# Shaping a minibinder against an NlpC/P60 domain

A tryptophan, with its broad aromatic ring, projects from a helix of the NlpC/P60 domain-containing protein of Candidatus Aminicenantes bacterium RBG_13_62_12. Together with nearby strands and loops, it forms the site addressed by a helical, 64-residue minibinder. All structures and outcomes here are computed predictions, not laboratory measurements.

Target sequence: MNDLLISEVKRQTAIKYLWRWIGTPYKFGGDDFSSFDCSGLIVEILQAVGSIPHGVDYTADGLMRLFLGKIVSEYGAWKEGCLVFYLKGGEDADHAIAIHVEMMIDKLHVVGASGGGSKTLTLADAITQNAFVKIRPFGYRQGPFVVVDPFMPQPDGPGE

Starting binder: MSEEEEEEFVKKLIEEFKKKASKAKDIDDVKNIAKEFLPKLLDKEFKYYDKFQKAVFEEIKKFQ

This is the structural model for those sequences.
Amino acid sequence: MNDLLISEVKRQTAIKYLWRWIGTPYKFGGDDFSSFDCSGLIVEILQAVGSIPHGVDYTADGLMRLFLGKIVSEYGAWKEGCLVFYLKGGEDADHAIAIHVEMMIDKLHVVGASGGGSKTLTLADAITQNAFVKIRPFGYRQGPFVVVDPFMPQPDGPGE
Amino acid sequence: MSEEEEEEFVKKLIEEFKKKASKAKDIDDVKNIAKEFLPKLLDKEFKYYDKFQKAVFEEIKKFQ
Repeated sequence: MNDLLISEVKRQTAIKYLWRWIGTPYKFGGDDFSSFDCSGLIVEILQAVGSIPHGVDYTADGLMRLFLGKIVSEYGAWKEGCLVFYLKGGEDADHAIAIHVEMMIDKLHVVGASGGGSKTLTLADAITQNAFVKIRPFGYRQGPFVVVDPFMPQPDGPGE
Repeated sequence: MSEEEEEEFVKKLIEEFKKKASKAKDIDDVKNIAKEFLPKLLDKEFKYYDKFQKAVFEEIKKFQ
């Protein structure tokens, strides 16, 4: 009934969480370093607002596969809360894997955790490796990408 | 614009951001002020995004 209102509350709450973490080492928020691809930040935010289930750890590619029904191809529909998945090995989700994910804060800027990897095991490692939540201009990464809106209603309805 | 001129421009931009953000009442105010400033960084080196976001983070911390 109020699916659009609930979706927009989740979007705005997610954006508020995202802004709270800009400029921090990725470890902020009490999580360990078990998911140091970029997806851990996005997973934490989406779990906090109830858009994905708790207790599951997603890679960037796993998260993209979860949202294949919510791809947004038109620039006019890109907005804060949309996710940008950067691809390797192909030009679209059917032929490639997502290797990085970030959240839009507007059509021109993204926020993501970068600089970390499988050897980023401590807060000190994150600081040394410049593994921070960072603002970047959209398009700063070369190569193919897919945009999804995790907060848009599904055509068949959300999973309630 | 020379590198020195660009550095001075961004330093002044950050000072202006801090002045406006010092009057912010909550995180949403800081966010909205930061969004006014971000377009002015679009043609700047990424190190200036890092400097700007550090200033944003320091202002947000006041509300935690």

Each trial mutates the incumbent, the best design so far, which changes only where stated. Mutated residues always belong to the binder, and the partners they touch belong to the target.

## Helices 2 and 3 across the site

What happens with Leu38→Asp, Pro39→Ile, Phe46→Met and Val56→Asp? Leu38 rests on His109 and Ile135, Pro39 grazes His109, Phe46 covers Arg136, Pro137 and Tyr140, and Val56 meets Trp19.

Prediction: The variant is far less likely to bind, and the model cannot place it reliably. Burying charged aspartates where hydrophobic side chains sat is a plausible cause, though no mutation is tested alone.

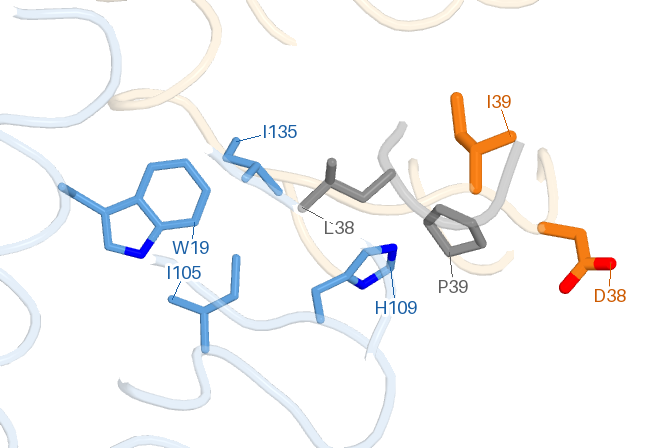
Leu38→Asp and Pro39→Ile, laid onto the incumbent's pose near Trp19, His109 and Ile135, with old side chains gray, new ones orange and target residues blue. These views use one predicted model apiece and draw its polar contacts as dashes; the text goes by what most predictions agree on, which may be fewer bonds.

How does Lys35→His fare? On helix 2, the lysine lies against Trp19 and forms a salt bridge with Glu80.

Prediction: The mutation is predicted to be tolerated, with no real gain, and is not kept. Histidine gives up the salt bridge but touches Trp19, Ile105 and Asp106, hydrogen bonding to the last. These changes may roughly cancel.

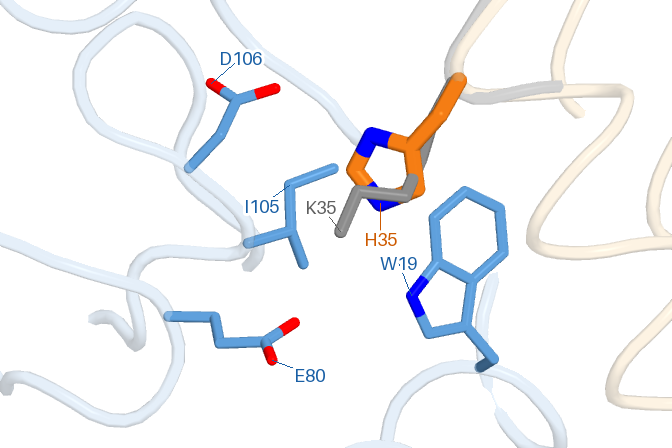
Lys35→His with the target's Trp19, Glu80, Ile105 and Asp106.

What about Lys35→Leu, Tyr49→His, Asp50→Glu and Phe57→Leu? Besides Lys35's contacts, this involves Tyr49's hydrogen bond to His109 and packing on Ile135 and Pro137, Asp50's salt bridge with Arg136, and Phe57's contact with Thr24.

Prediction: Predicted affinity is much lower, and no dependable complex emerges. The substitutions look mild, but three fall along the binding face of helix 3, where small misfits could add up.

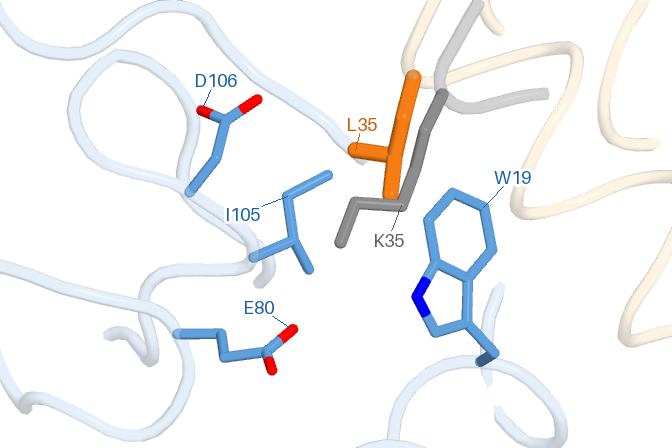
Lys35→Leu with the target's Trp19, Glu80, Ile105 and Asp106.

What does Phe57→Gln do alone? The ring on helix 3 leans against Thr24.

Prediction: This is predicted to be advantageous, and the variant becomes the incumbent. Gln57 settles against Gly23 and hydrogen bonds to its backbone. An amide probably suits this loop because it can pair with exposed backbone groups, which a phenyl ring cannot.

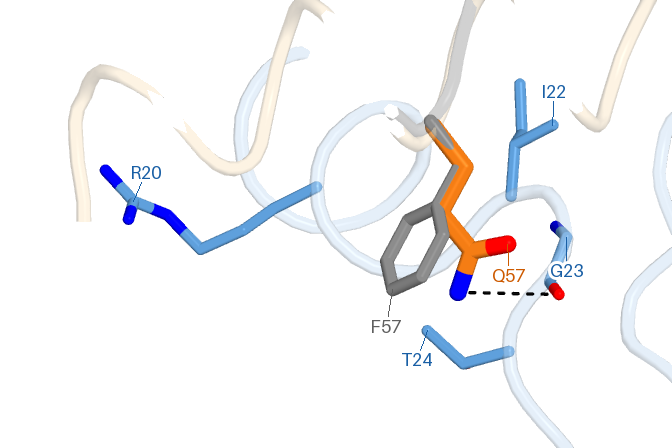
Phe57→Gln with the target's Arg20, Ile22, Gly23 and Thr24.

How does the site respond to Leu38→Phe? The leucine on helix 2 sits against His109 and Ile135.

Prediction: By the model, binding becomes far less likely. Phenylalanine keeps both partners and reaches Trp19, but the binder's Gln53 loses its packing on Lys134 and Ile135, and its Ile60 leaves Trp19. The larger ring seems to push helix 3 out of position.

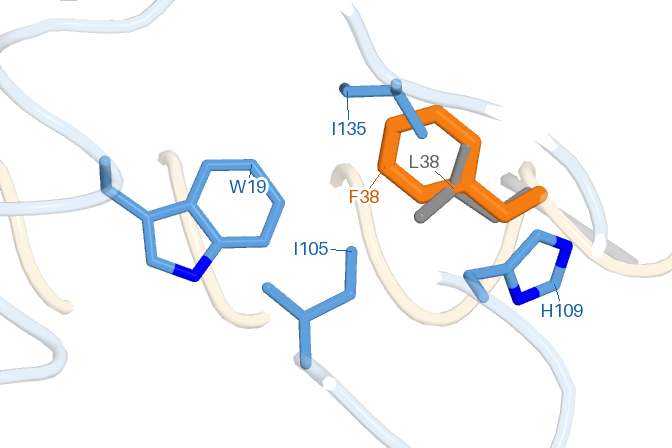
Leu38→Phe with the target's Trp19, Ile105, His109 and Ile135.

## The edges of the interface

What follows from Ile27→Val, Phe46→Tyr, Gln57→Asn and Ile60→Val? Ile27 skims Lys16 and Arg20, Phe46 covers the Pro137 patch, Gln57 bonds to Gly23, and Ile60 rests on Trp19.

Prediction: The set is predicted to be severely damaging. Tyr46 keeps its partners and Asn57 bonds to the Ile22 backbone, but both valines merely brush Arg20. Lost packing on Trp19 may contribute, although the blame cannot be apportioned.

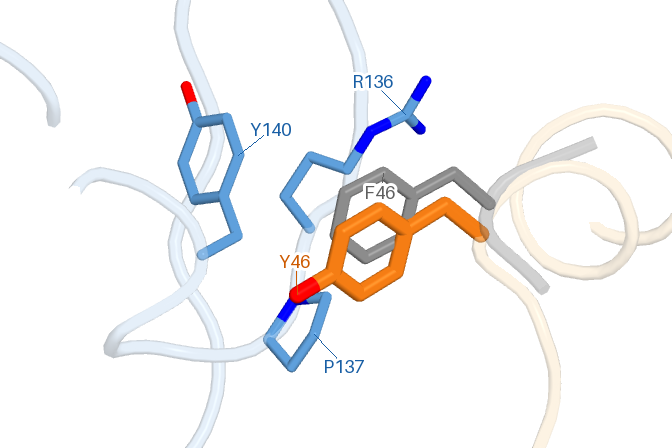
Phe46→Tyr with the target's Arg136, Pro137 and Tyr140.

And Glu6→Thr, Lys35→Met, Leu42→Glu and Phe63→Asn? Glu6, on helix 1, has no lasting partner, and Lys35 meets Trp19 and Glu80. Leu42, in a loop, touches Leu108 and His109, while Phe63 grazes Arg20.

Prediction: Predicted affinity is higher, and all four mutations pass into the new incumbent. Met35 lies against Trp19, Ile105 and Asp106, the other three make no persistent contact, and the binder's Tyr49 stops packing on His109. Flexible, nonpolar methionine may suit that patch, but histidine reaches the same residues without a gain, and no mutation here earns individual credit.

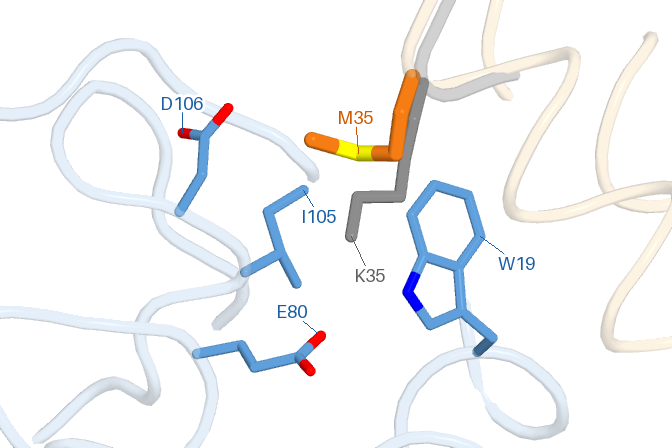
Lys35→Met with the target's Trp19, Glu80, Ile105 and Asp106.

What comes of Asp28→Glu, Asp50→Tyr, Gln57→Ser and Gln64→Tyr? In this incumbent, Asp28 pairs with Lys16, Asp50 with Asn130 and Arg136, and Gln57 with the Ile22 backbone. The terminal Gln64 skims Arg20.

Prediction: The model finds this variant much less likely to bind. Ser57 keeps the backbone bond and Tyr64 gains one with Arg20, but Glu28 lets go of Lys16. Tyr50 lies on Phe132 and Lys134, retaining only a hydrogen bond to Arg136. The loss of these salt bridges may outweigh the new contacts.

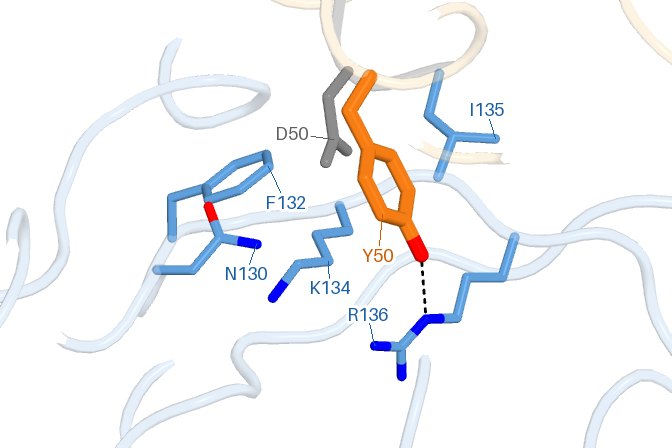
Asp50→Tyr with the target's Asn130, Phe132, Lys134, Ile135 and Arg136.

## Around the target's tryptophan and strands

How does helix 2 take Asp28→Glu, Ala34→Phe, Met35→Lys and Leu38→Val? Asp28 pairs with Lys16, Ala34 and Met35 both touch Trp19, and Leu38 meets His109 and Ile135.

Prediction: Predicted affinity drops sharply, with no trustworthy binding arrangement. Phenylalanine may crowd Trp19 where only a methyl group sat, and valine may fall short of leucine's partners.

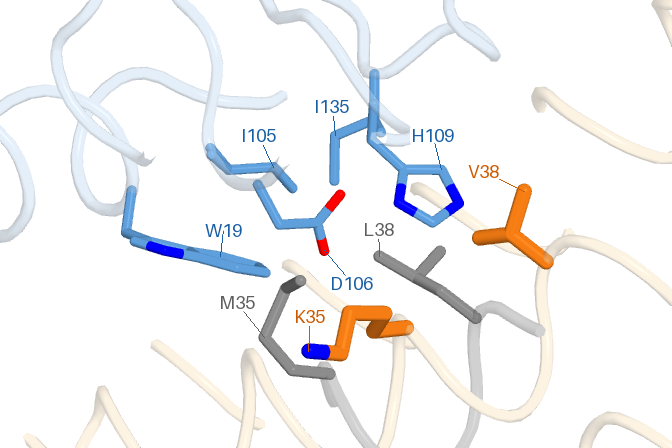
Met35→Lys and Leu38→Val with the target's Trp19, Ile105, Asp106, His109 and Ile135.

What is the effect of Met35→Arg, Tyr49→Lys, Asp50→Leu and Gln64→Ala? Met35 spans Trp19, Ile105 and Asp106, Tyr49 covers Ile135 and Pro137, Asp50 engages Asn130 and Arg136, and Gln64 grazes Arg20.

Prediction: Heavy damage is predicted, and the binder's placement is uncertain. Removing an acid and adding a lysine near the target's Arg136 probably turns attraction toward repulsion.

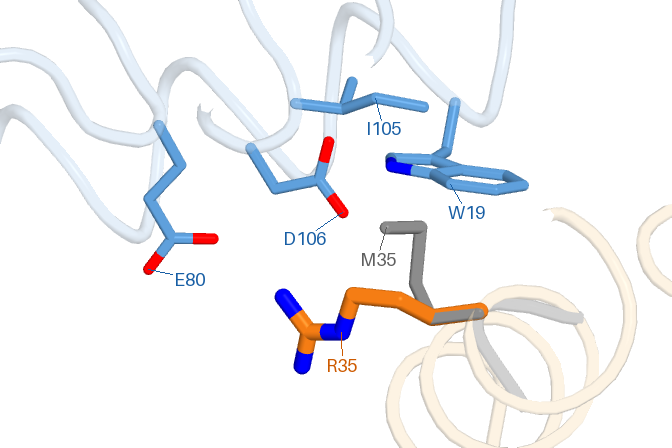
Met35→Arg, laid onto the incumbent's pose near the target's Trp19, Glu80, Ile105 and Asp106.

What does Asn32→Asp change? This helix 2 residue has no regular contact with the target.

Prediction: It is predicted to be tolerated, leaving the incumbent in place. Aspartate finds no partner either, which likely explains why its charge matters so little.

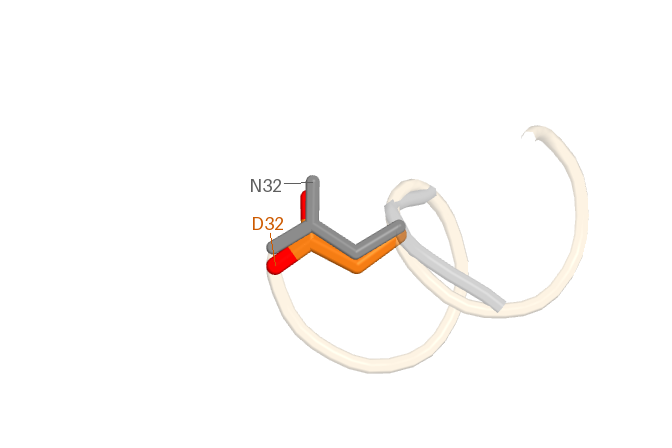
Asn32→Asp, with no target residue close enough to be drawn.

How does helix 3 respond to Phe46→Tyr, Tyr49→Thr, Asp50→Phe and Gln53→Met? Phe46 and Tyr49 share Pro137, and Asp50 pairs with Arg136. Gln53 touches Ile22, Lys134 and Ile135 and hydrogen bonds to the backbone of Val133 and Ile135.

Prediction: Binding is far less likely by the model, which settles on no convincing complex. Phenylalanine and methionine cannot reproduce the polar bonds of aspartate and glutamine, so the helix probably loses its hold on the strand.

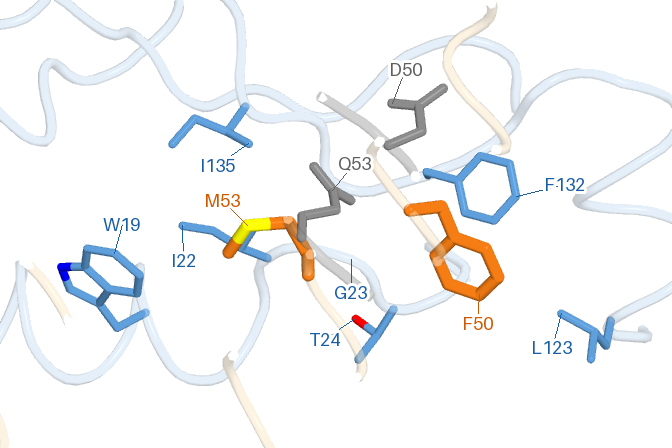
Gln53→Met and Asp50→Phe with the target's Trp19, Ile22, Gly23, Phe132 and Ile135.

What about Ile27→Leu, Lys31→Phe, Leu38→Met and Phe46→His? Ile27 now rests on Arg20, Lys31 on Trp19, Leu38 on His109 and Ile135, and Phe46 on Arg136, Pro137 and Tyr140.

Prediction: These are predicted to be very damaging together, and no reliable structure of the pair results. Histidine may cover the proline patch less well, or Phe31 may crowd Trp19, but the cause stays unresolved.

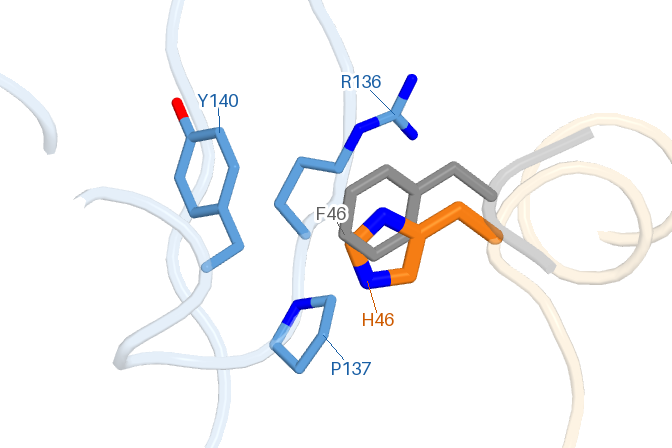
Phe46→His with the target's Arg136, Pro137 and Tyr140.

Where do Asp28→Leu, Lys31→Arg, Asp50→Glu and Gln64→Leu lead? The aspartates form salt bridges with Lys16 and Arg136 respectively, Lys31 lies along Trp19, and Gln64 brushes Arg20.

Prediction: To much lower predicted affinity, with the binder's position left in doubt. Leucine cannot pair with Lys16, and lengthening the acid at position 50 may disturb the other salt bridge.

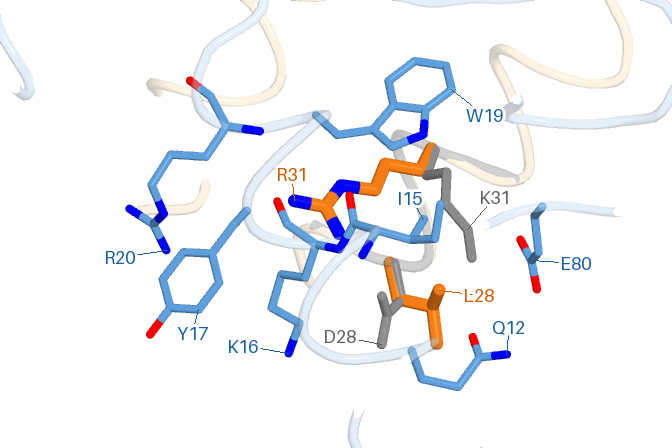
Lys31→Arg and Asp28→Leu, laid onto the incumbent's pose near the target's Lys16, Trp19, Arg20 and Glu80.

What happens with Ala34→Ile, Met35→Val, Val56→Tyr and Gln64→Asp? The first three all touch Trp19, while Gln64 lies at the edge of Arg20.

Prediction: The variant is much less likely to bind, by the model. Ile34 and Val35 touch only Trp19, Tyr56 moves to Ile22 and Ile135, and Asp64 forms a salt bridge with Arg20. The binder shifts, and its Gln53 loses the Val133 backbone bond. Extra bulk around the tryptophan plausibly forces this rearrangement.

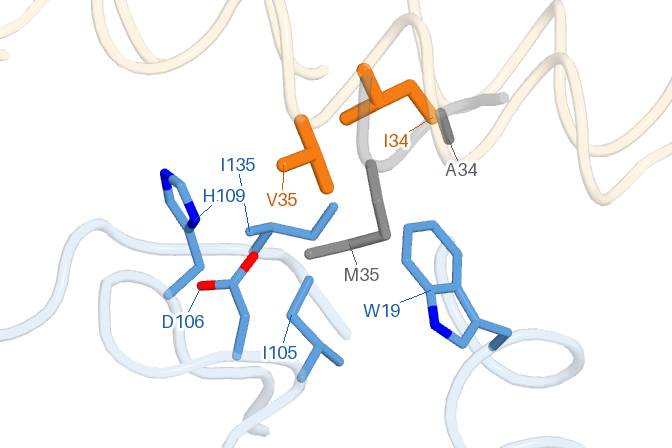
Met35→Val and Ala34→Ile with the target's Trp19, Ile105, Asp106, His109 and Ile135.

## Along helix 3

How does Asp50→Ser fare alone? The aspartate hydrogen bonds to Asn130 and forms a salt bridge with Arg136.

Prediction: This single mutation is predicted to be severely damaging, leaving no credible docked arrangement. Serine is polar but short and uncharged, which suggests that the carboxylate is an important anchor.

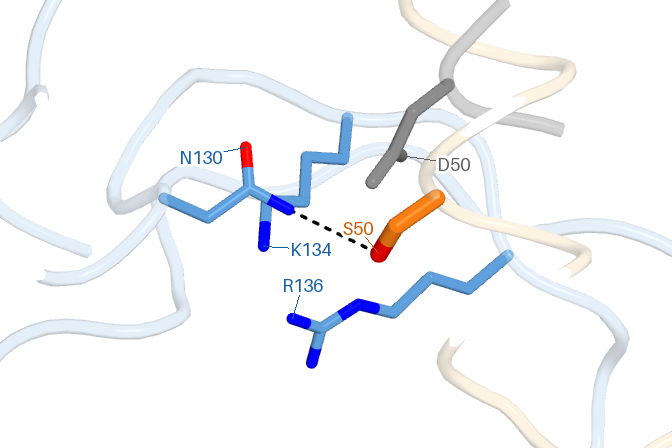
Asp50→Ser with the target's Asn130, Lys134 and Arg136.

What do Ile27→Trp, Phe46→Tyr, Gln53→Trp and Ile60→Tyr do? Ile27 touches Arg20, Phe46 the Pro137 patch, Gln53 the backbone of Val133 and Ile135, and Ile60 Trp19.

Prediction: Predicted affinity is far lower, and the model cannot seat the binder with confidence. The larger rings may not fit, and tryptophan is unlikely to reproduce glutamine's backbone bonds.

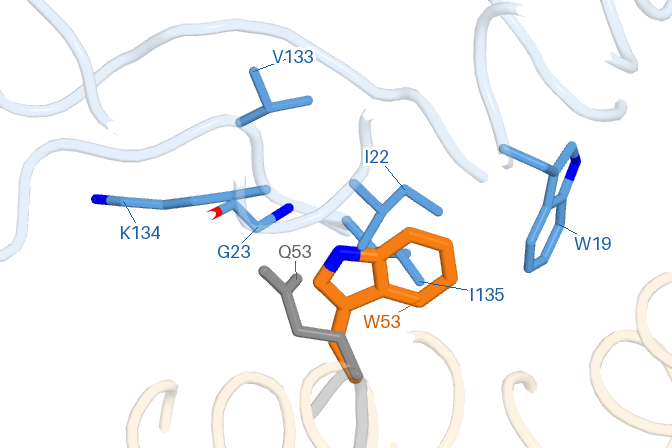
Gln53→Trp, laid onto the incumbent's pose near the target's Trp19, Ile22, Val133, Lys134 and Ile135.

What is the effect of Ile60→Val by itself? The isoleucine, late in helix 3, presses against Trp19.

Prediction: The model makes binding less likely. Valine, one carbon smaller, only skims Trp19, Arg20 and Ile22, so isoleucine's extra reach appears to matter. The loss is milder than in the earlier combination containing Val60, suggesting that the other mutations there add harm.

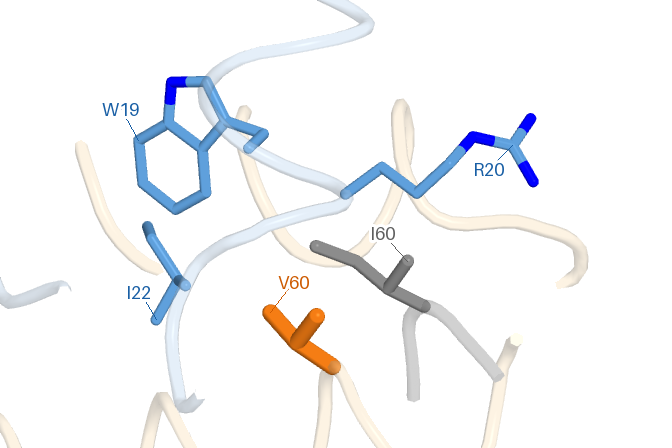
Ile60→Val with the target's Trp19, Arg20 and Ile22.

And Asp50→Glu on its own? The acid that meets Asn130 and Arg136 keeps its charge and grows by one carbon.

Prediction: The change is predicted to be highly damaging. Glutamate retains both partners and adds a salt bridge with Lys134, yet the binder's Gln53 loses its Ile22 contact and its bond to the Val133 backbone. The longer side chain may displace the helix. Taken with the serine result, this suggests that both charge and length matter.

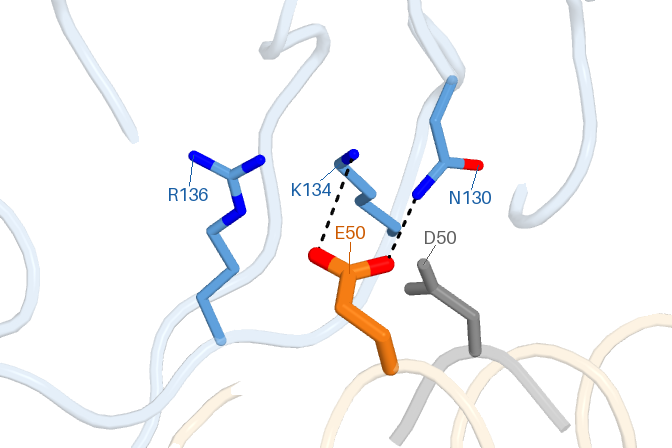
Asp50→Glu with the target's Asn130, Lys134 and Arg136.

## What the target wants

The best design carries Glu6→Thr, Lys35→Met, Leu42→Glu, Phe57→Gln and Phe63→Asn. Its modelled interface is confident, and it is predicted to be far more likely to bind than the starting binder.

Final binder: MSEEETEEFVKKLIEEFKKKASKAKDIDDVKNIAMEFLPKLEDKEFKYYDKFQKAVQEEIKKNQ

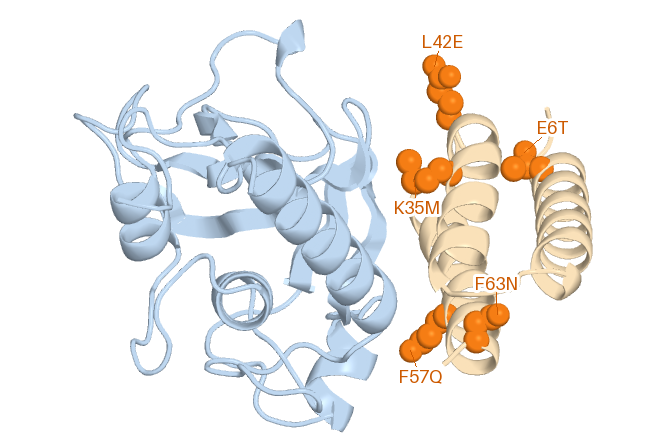
The whole final complex, with the target pale blue, the binder pale orange and side chains that differ from the start as orange spheres.

The predictions favor a close, largely nonpolar fit around the target's Trp19, supplied by the binder's Ala34, Met35, Val56, Ile60 and the aliphatic stem of Lys31. Position 60 prefers isoleucine to valine, while position 35 allows some variety. Against the target's His109 and Ile135, position 38 prefers leucine to the bulkier phenylalanine.

On helix 3, they favor aspartate at 50 for the target's Arg136 and Asn130, and glutamine at 57 for the backbone around Ile22 and Gly23. The best design also keeps the binder's Gln53 bonded to the strand backbone, Phe46 and Tyr49 over Pro137, Ile27 on Arg20 and Asp28 paired with Lys16. These roles are less certain, because the residues change only in combinations.

The predictions argue against neutralizing or lengthening Asp50, enlarging Leu38 to a ring, shortening Ile60 and, more tentatively, crowding the target's Trp19. New contacts appear to be a poor trade when they pull the binder's Gln53 away from the strand.